Shaping a minibinder for a LysR family regulator

The target is a LysR family transcriptional regulator from Actinomycetes, or possibly one domain of it.

Target sequence: MTEKPLPDVSRLRLLSEVARQGSLAGAARVLGITSSAVSQQISVLEREAGVQLLDRSSRGVGLTGAGEILVEHARAVVRLLEVTRAEMDQLSGELAGRVRIGSIPSLARTVLLPVAEKLEVTVPDVELTVNVVEPVDSIEQLLNGALDIAIVDLYDNVPMAFPDYLVTREVMSEPLVLVTPPDYVVPPRLKLADLKNADWVLTPEAGACGQAVRYACRNEGFEPNIRWSVDDLLLLVESISRGRGISLLPPLSIDSTVAPVGIHAFDKPRIQRRVLTVTRSSDAKRPIVKAVLDEIHNLLGRAAA

Starting binder, 73 residues: MISISQVRAFFKILIQFERDGLDEDIEEDYRNFLSIAKRINDEDIREELEEYAESLSEEDREIAFRIIEEVLR

Modelled complex:
């Protein structure tokens, strides 16, 4: 008994899916098989490994320490297989297949809609799917293979780190602007500290923009009086318009067709939203992924790196 | 799609920058936004902004037409 068989790749991928979903049933649904089939495949993998990989408690399914180790290596194997597929795709030059994008809402509306329209004409055999997803969730889905491209935003004062095997490219940046009710009087040379006694409508603190604005206020020595915490862009603009408060927002997030608002220059302090495309390094050169990235970059006026 | 009212709002901000002397990096960002808005809308917004520019004071009107010529060419 000096040598055990190598784990089966399909069972490694199945274990990774159980880890991602947090349940056998969730993995079964994604994989198109029964929960009992998922459990059976994991049991085979446990026998092959000689250790338990799942901790089946009354509160659900979790990974054991051995399970966590094996999932990490399973992801590395899957990444190598993805590299192989990308190299074969590159050799074929085929512009057909599915590209899955996760995006922040403002970019999905303003950029991905026109990009999708153009791709239907220029590369009609590419099927584009778009999910509106928060940046943290987009990155997780990118790492797990559920997405091919993520469009995320970063703020100067809210750092975010990316693993080395993700390729990032900044495609635009925009300054936050002050958004007010339409009849709101703004003094010349406005500073953030001048707004310390205002009522605020902000996006949630869990989101990057809402966090960035709160950090900026704290750096000026005050906590904003947040009357409304709103993650819906339409409600955000309408609530400001109806006098619930002021905000600092990226220009692309402001849909003034919803309701009239005042929009004012703001640079004390300057807060900037950077928008990035993010891909796995193994997929950045795949022809169908590159075709989509090129259209995004061309629309936004930045050359491909 | 970026509405004409959004485009006009950022045009106003850029005019204010040229008048009031905001940071150079911020000026570039606002010019870039107008350029992106023209590309995204795939329509001629130039006439709408020229009409708005005509409604401005003489000082701001000169600034506005300079911006139109530089960004929406």

The site spans strands, loops and helices, mixing nonpolar target residues such as P175, V177, L252 and I263 with charged ones such as D267 and R270. The binder meets it mainly with two helices. All structures and binding effects here are computed predictions, not laboratory measurements.

Each candidate makes one or more swaps in the working design, the best binder so far, and is compared with it.

1. I13W enlarges a residue on the binder's first helix that rests against target I263 and A265. Is it true that the swap would impair predicted recognition? Prediction: True, recognition is impaired, and I13 stays. The candidate has no reliable modelled pose, but tryptophan may be too bulky for this spot.

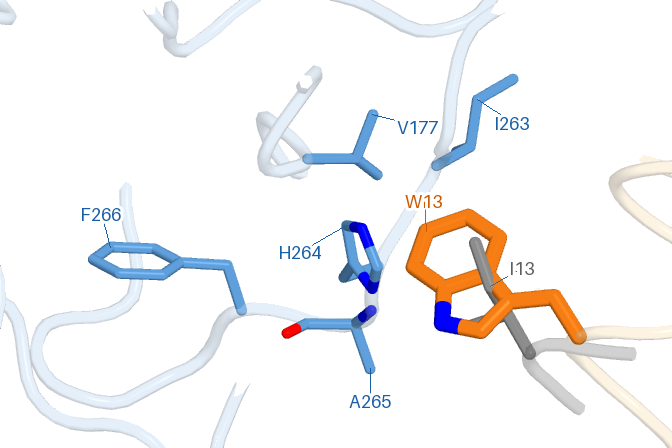
I13W is shown with the old side chain gray, the new one orange, and target residues including V177, I263 and A265 blue. Throughout, dashed lines are the polar contacts of just the one model drawn; some don't hold up in repeat predictions, and the text doesn't count them.

2. I26E+F33R+I40S changes the second helix, where I26 touches target D267 and R270, F33 touches P251 and L252, and I40 touches T110 and L299. Is this expected to make a weaker binder? Prediction: Yes, far weaker, so the swaps are dropped. No convincing pose emerges. Making three nonpolar side chains polar probably spoils the helix's packing, though their effects cannot be separated.

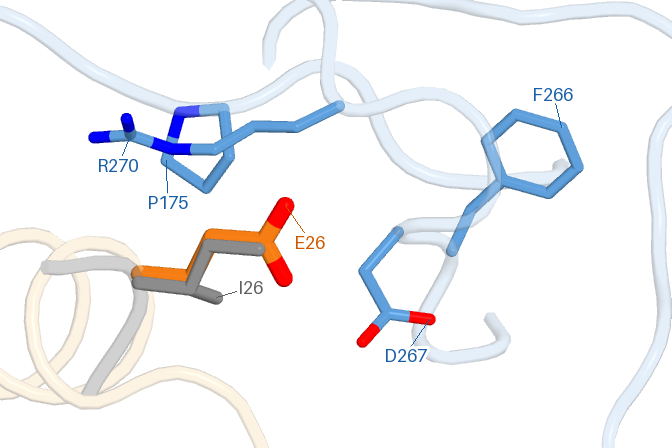
I26E, laid onto the earlier pose, appears with target P175, D267 and R270.

3. Assume A9I is introduced in the first helix, where alanine touches target I263. Is binding predicted to drop? Prediction: No, it stays about level, and the working design keeps A9. Isoleucine touches the same target residue, suggesting that the extra bulk fits but adds little in this setting.

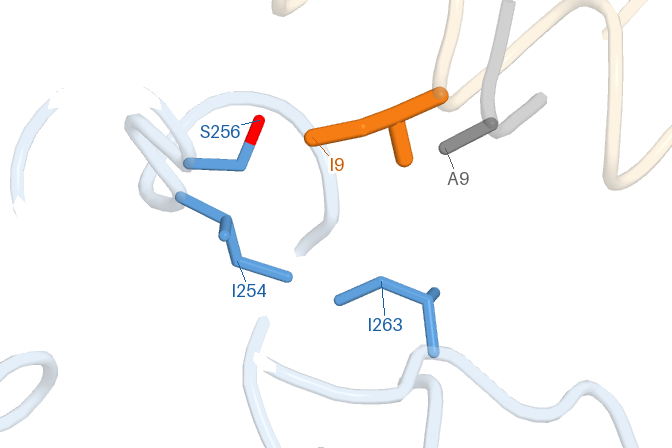
A9I is shown with target I254, S256 and I263.

4. R39L replaces a second-helix arginine that hydrogen bonds to the backbone of target N298 and leans on L299. What does it do to predicted affinity? Prediction: It reduces it, so R39 remains. The binder's placement becomes uncertain. Leucine's side chain cannot donate a hydrogen bond, which may account for the loss.

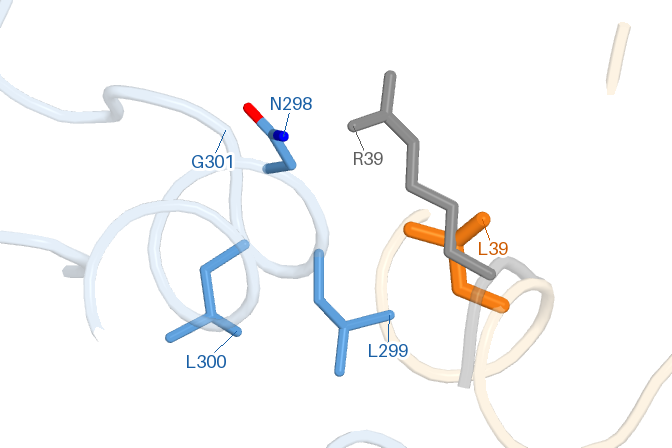
R39L appears with the target stretch from N298 to G301.

5. A9S+F10Q+I13K alters the first helix, where A9 meets target I263, F10 meets V177 and P251, and I13 meets I263 and A265. Does it reduce modelled binding? Prediction: Yes, sharply, and the candidate is set aside. It finds no dependable pose. Together, these polar side chains probably pay too much to shed water against a nonpolar patch.

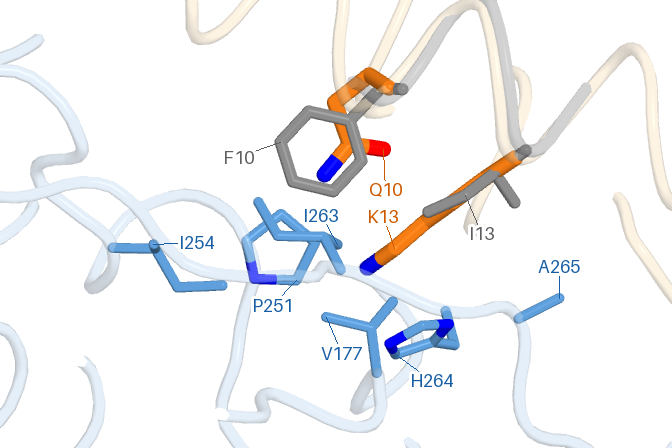
I13K and F10Q, laid onto the earlier pose, appear with target V177, P251, I263 and A265.

6. D29M replaces a second-helix aspartate that lies against target P175 and forms a salt bridge with R270. Does the candidate gain or lose predicted affinity? Prediction: It loses affinity, and D29 stays. The pose is unresolved, but neutral methionine cannot keep the salt bridge and may suit this polar edge poorly.

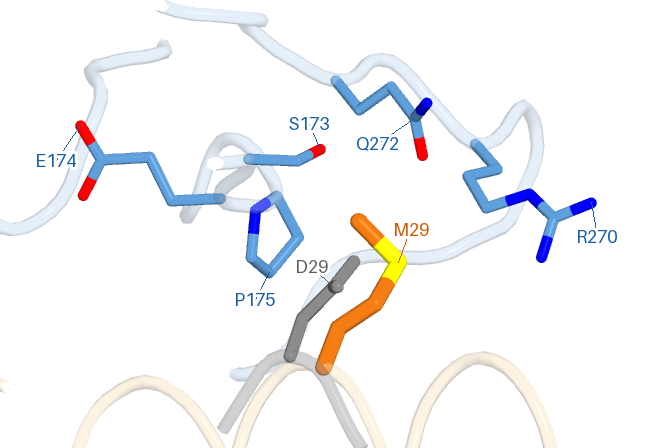
D29M is shown with target S173, P175, R270 and Q272.

7. S5D changes a first-helix serine that hydrogen bonds to target S256. Is it true that predicted recognition would suffer? Prediction: Not true; it improves, and S5D joins the working design. D5 only grazes S256, while binder Q6 gains contact with target I263 and loses its hydrogen bond to the I254 backbone. These contacts do not clearly explain the gain.

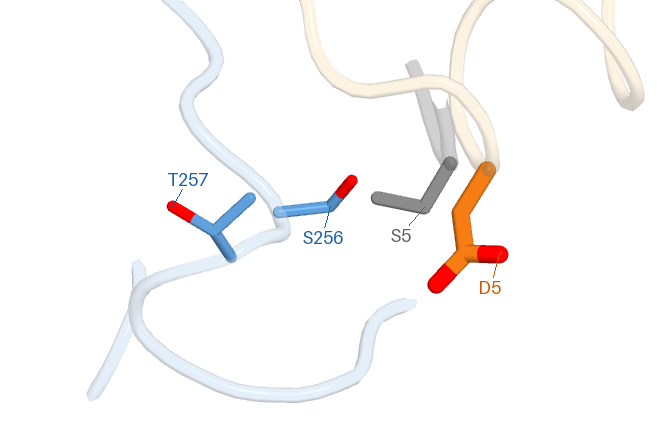
S5D appears with target S256 and T257.

8. A9I+F17Y+I26N spans both helices: A9 touches target I263, F17 brushes A265, and I26 rests on D267. Is this expected to make a weaker binder? Prediction: Yes, weaker, so none of the swaps is kept. In a shifted pose, I9 reaches target I254 as well as I263, and Y17 settles on A265, but N26 only skims R189 and D267. Lost packing at binder position 26 may outweigh the gains, though this candidate cannot isolate it.

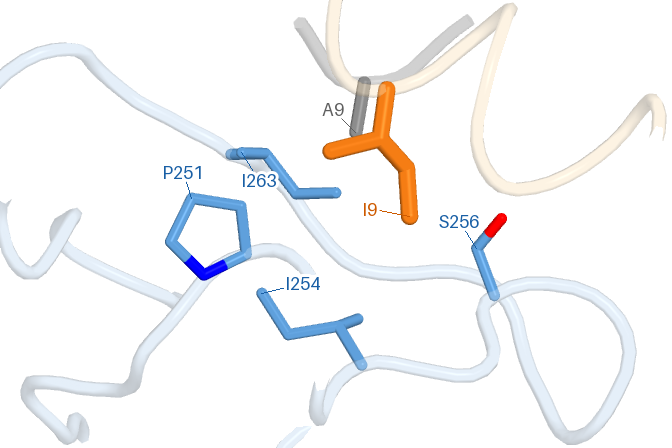
A9I appears with target P251, I254 and I263, with the old binder laid onto the new pose.

9. Assume S3P+Q6T+A9I is introduced. S3, in the binder's opening loop, hydrogen bonds to target S256; Q6 bonds to the backbone of target P251 and, like A9, touches I263. Is binding predicted to drop? Prediction: No, it rises greatly, and all three swaps carry forward. The binder shifts, placing P3 and T6 against target T110, I9 against I254 and I263, and D5 against T257. Proline's ring and threonine's methyl group may favor this new seating, but the credit belongs to the combination.

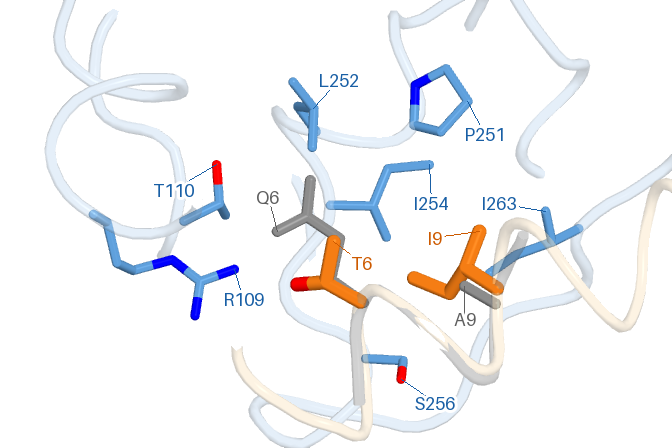
Q6T and A9I appear with target T110, I254 and I263, with the old binder laid onto the new pose.

10. D29P removes an aspartate that now touches target S173 and P175, hydrogen bonds to Q272 and pairs with R302. What does it do to predicted affinity? Prediction: It reduces it, so D29 remains. The pose moves, and P29 lies against target D267 instead. The lost polar bonds probably matter, and proline may also distort the second helix.

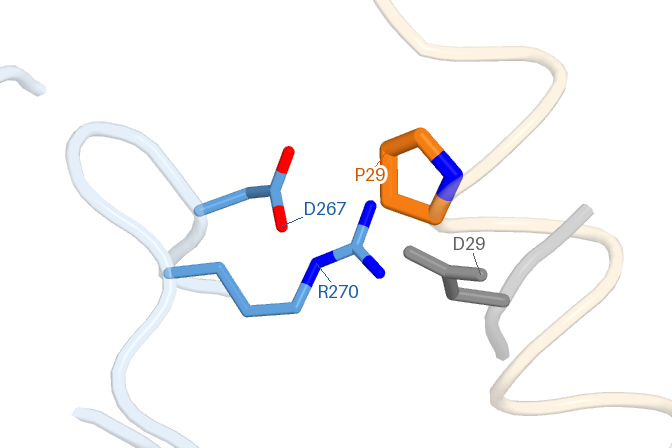
D29P appears with target D267 and R270, with the old binder overlaid on the new pose.

11. L22T changes the loop between the binder's first two helices, where leucine leans on target D267. Does it reduce modelled binding? Prediction: No, it increases it, and L22T is kept. T22 hydrogen bonds to D267, and a hydroxyl plausibly suits that acidic residue better than a hydrocarbon does. Elsewhere, binder D29 gains a hydrogen bond to target S173 and D42 a salt bridge with K118, although binder Q16 and D23 lose hydrogen bonds.

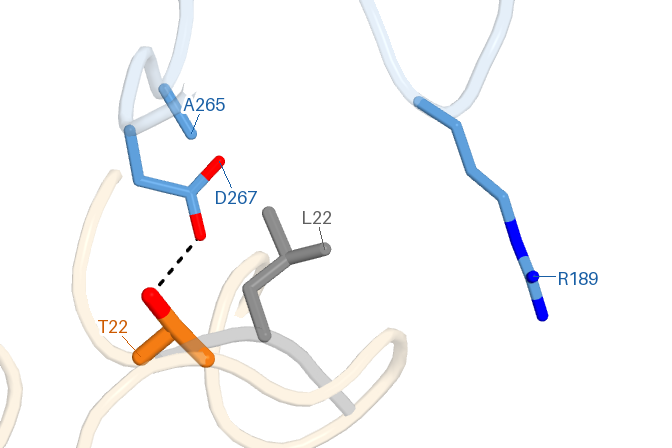
L22T is shown with target R189, A265 and D267.

12. D5H replaces an aspartate that hydrogen bonds to the backbone of target S256, touches T257 and sits near the like-charged D255. Does the candidate gain or lose predicted affinity? Prediction: It loses affinity, and D5 stays. H5 makes only glancing contact with target S256 and V261. As the binder shifts, P3 and T6 leave target T110 and I9 leaves I254, which seems to cost more than relieving the charge repulsion gains.

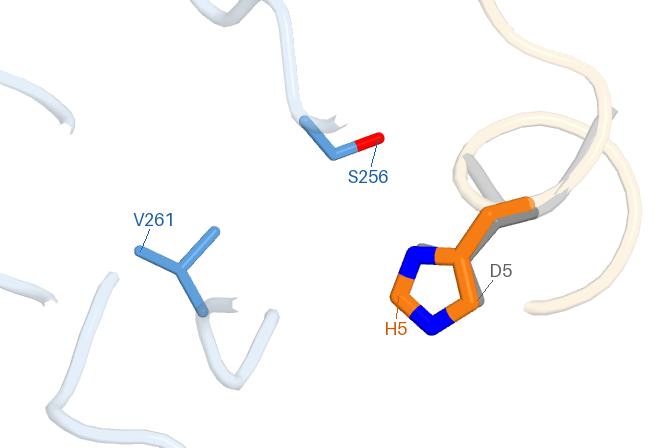
D5H appears with target S256 and V261, with the old binder overlaid on the new pose.

13. I4L+I13V+I26N replaces three isoleucines. I4 has no lasting target contact, I13 nestles among target V177, I263, H264 and A265, and I26 lies on P175, D267 and R270. Is it true that predicted recognition would be impaired? Prediction: True, severely, and the swaps are discarded. In the altered pose, L4 still lacks a steady partner, V13 keeps only A265, and N26 just brushes D267. Thinner packing on both helices is a likely cause.

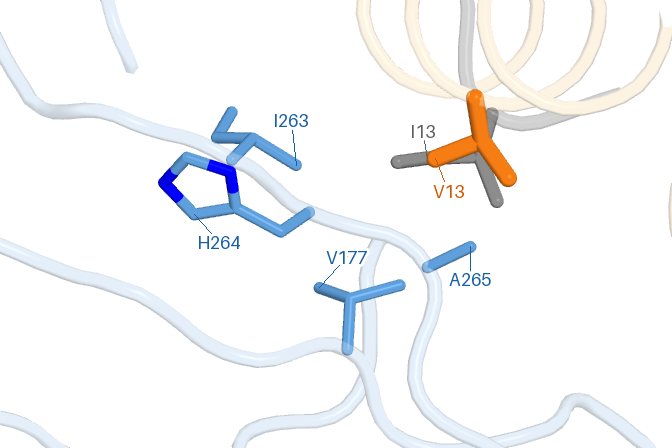
I13V is shown with target V177, I263, H264 and A265.

14. F17L+D29E+I40T spans both helices. F17 touches target A265 and D267, D29 engages S173, P175, Q272 and R302, and I40 touches P114 and L299. Is this expected to make a weaker binder? Prediction: Yes, weaker, so the working design stands. The pose changes: L17 keeps only A265, E29 forms a salt bridge with target R270, and T40 has no steady contact. Reduced packing, the longer acid's different reach, or both could be responsible.

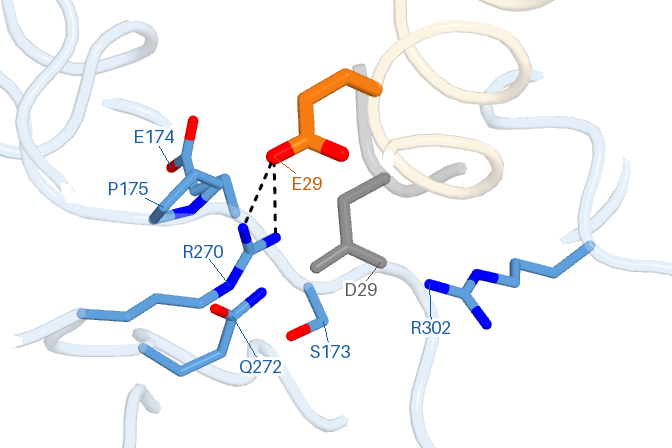
D29E appears with target S173, R270, Q272 and R302.

15. Assume I26N is introduced alone, replacing the isoleucine that rests on target P175, D267 and R270. Is binding predicted to drop? Prediction: Yes, steeply, and I26 stays. N26 scarcely reaches D267, and the binder shifts, taking T6 off target T110 and F10 off E174 and L252. Isoleucine probably steadies the whole pose by covering the proline ring and the carbon portions of the charged side chains. This swap may also explain much of the loss in candidates 8 and 13.

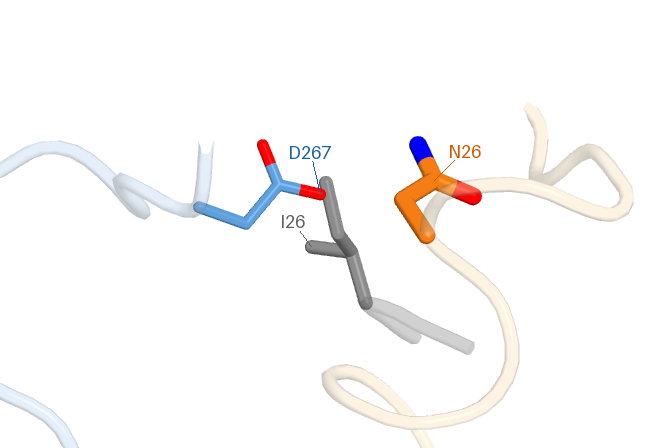
I26N appears with target D267, with the old binder laid onto the new pose.

The best design overall is candidate 11, which carries S3P+S5D+Q6T+A9I+L22T. It is predicted to bind far better than the starting binder, and its interface is modelled with confidence.

Final sequence: MIPIDTVRIFFKILIQFERDGTDEDIEEDYRNFLSIAKRINDEDIREELEEYAESLSEEDREIAFRIIEEVLR

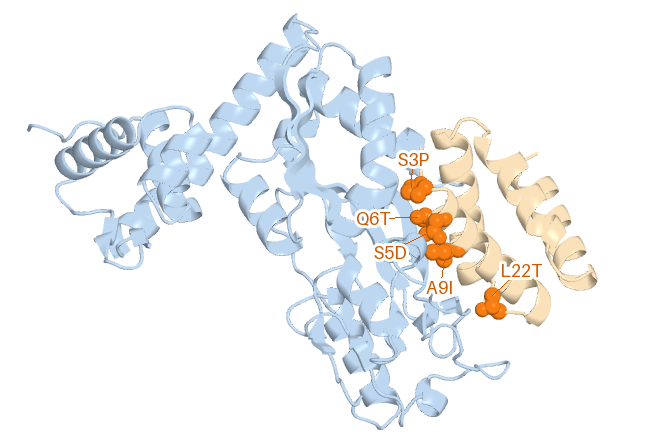
The final complex shows the target in pale blue and the binder in pale orange, with side chains changed from the start as orange spheres.

What does this target want from a binder? The predictions favor a nonpolar core, with binder I9, F10 and I13 covering the patch around target V177, P251 and I263. On the second helix, I26 lies against target P175, D267 and R270, and has the strongest support from a single swap. Binder F17, F33 and I40 extend the packing, though they are tested only in combinations.

Around that core, the predictions favor particular polar partners: binder T22 for target D267, D29 for S173, Q272 and R302, R39 for the backbone around N298, and D5 beside S256 despite the nearby negative charge. Binder P3 and T6, both against target T110, are favored as a set with I9.

The predictions argue against making either helix's nonpolar face polar, and especially against asparagine at binder position 26. They also disfavor tryptophan at 13, histidine at 5, methionine or proline at 29, and leucine at 39.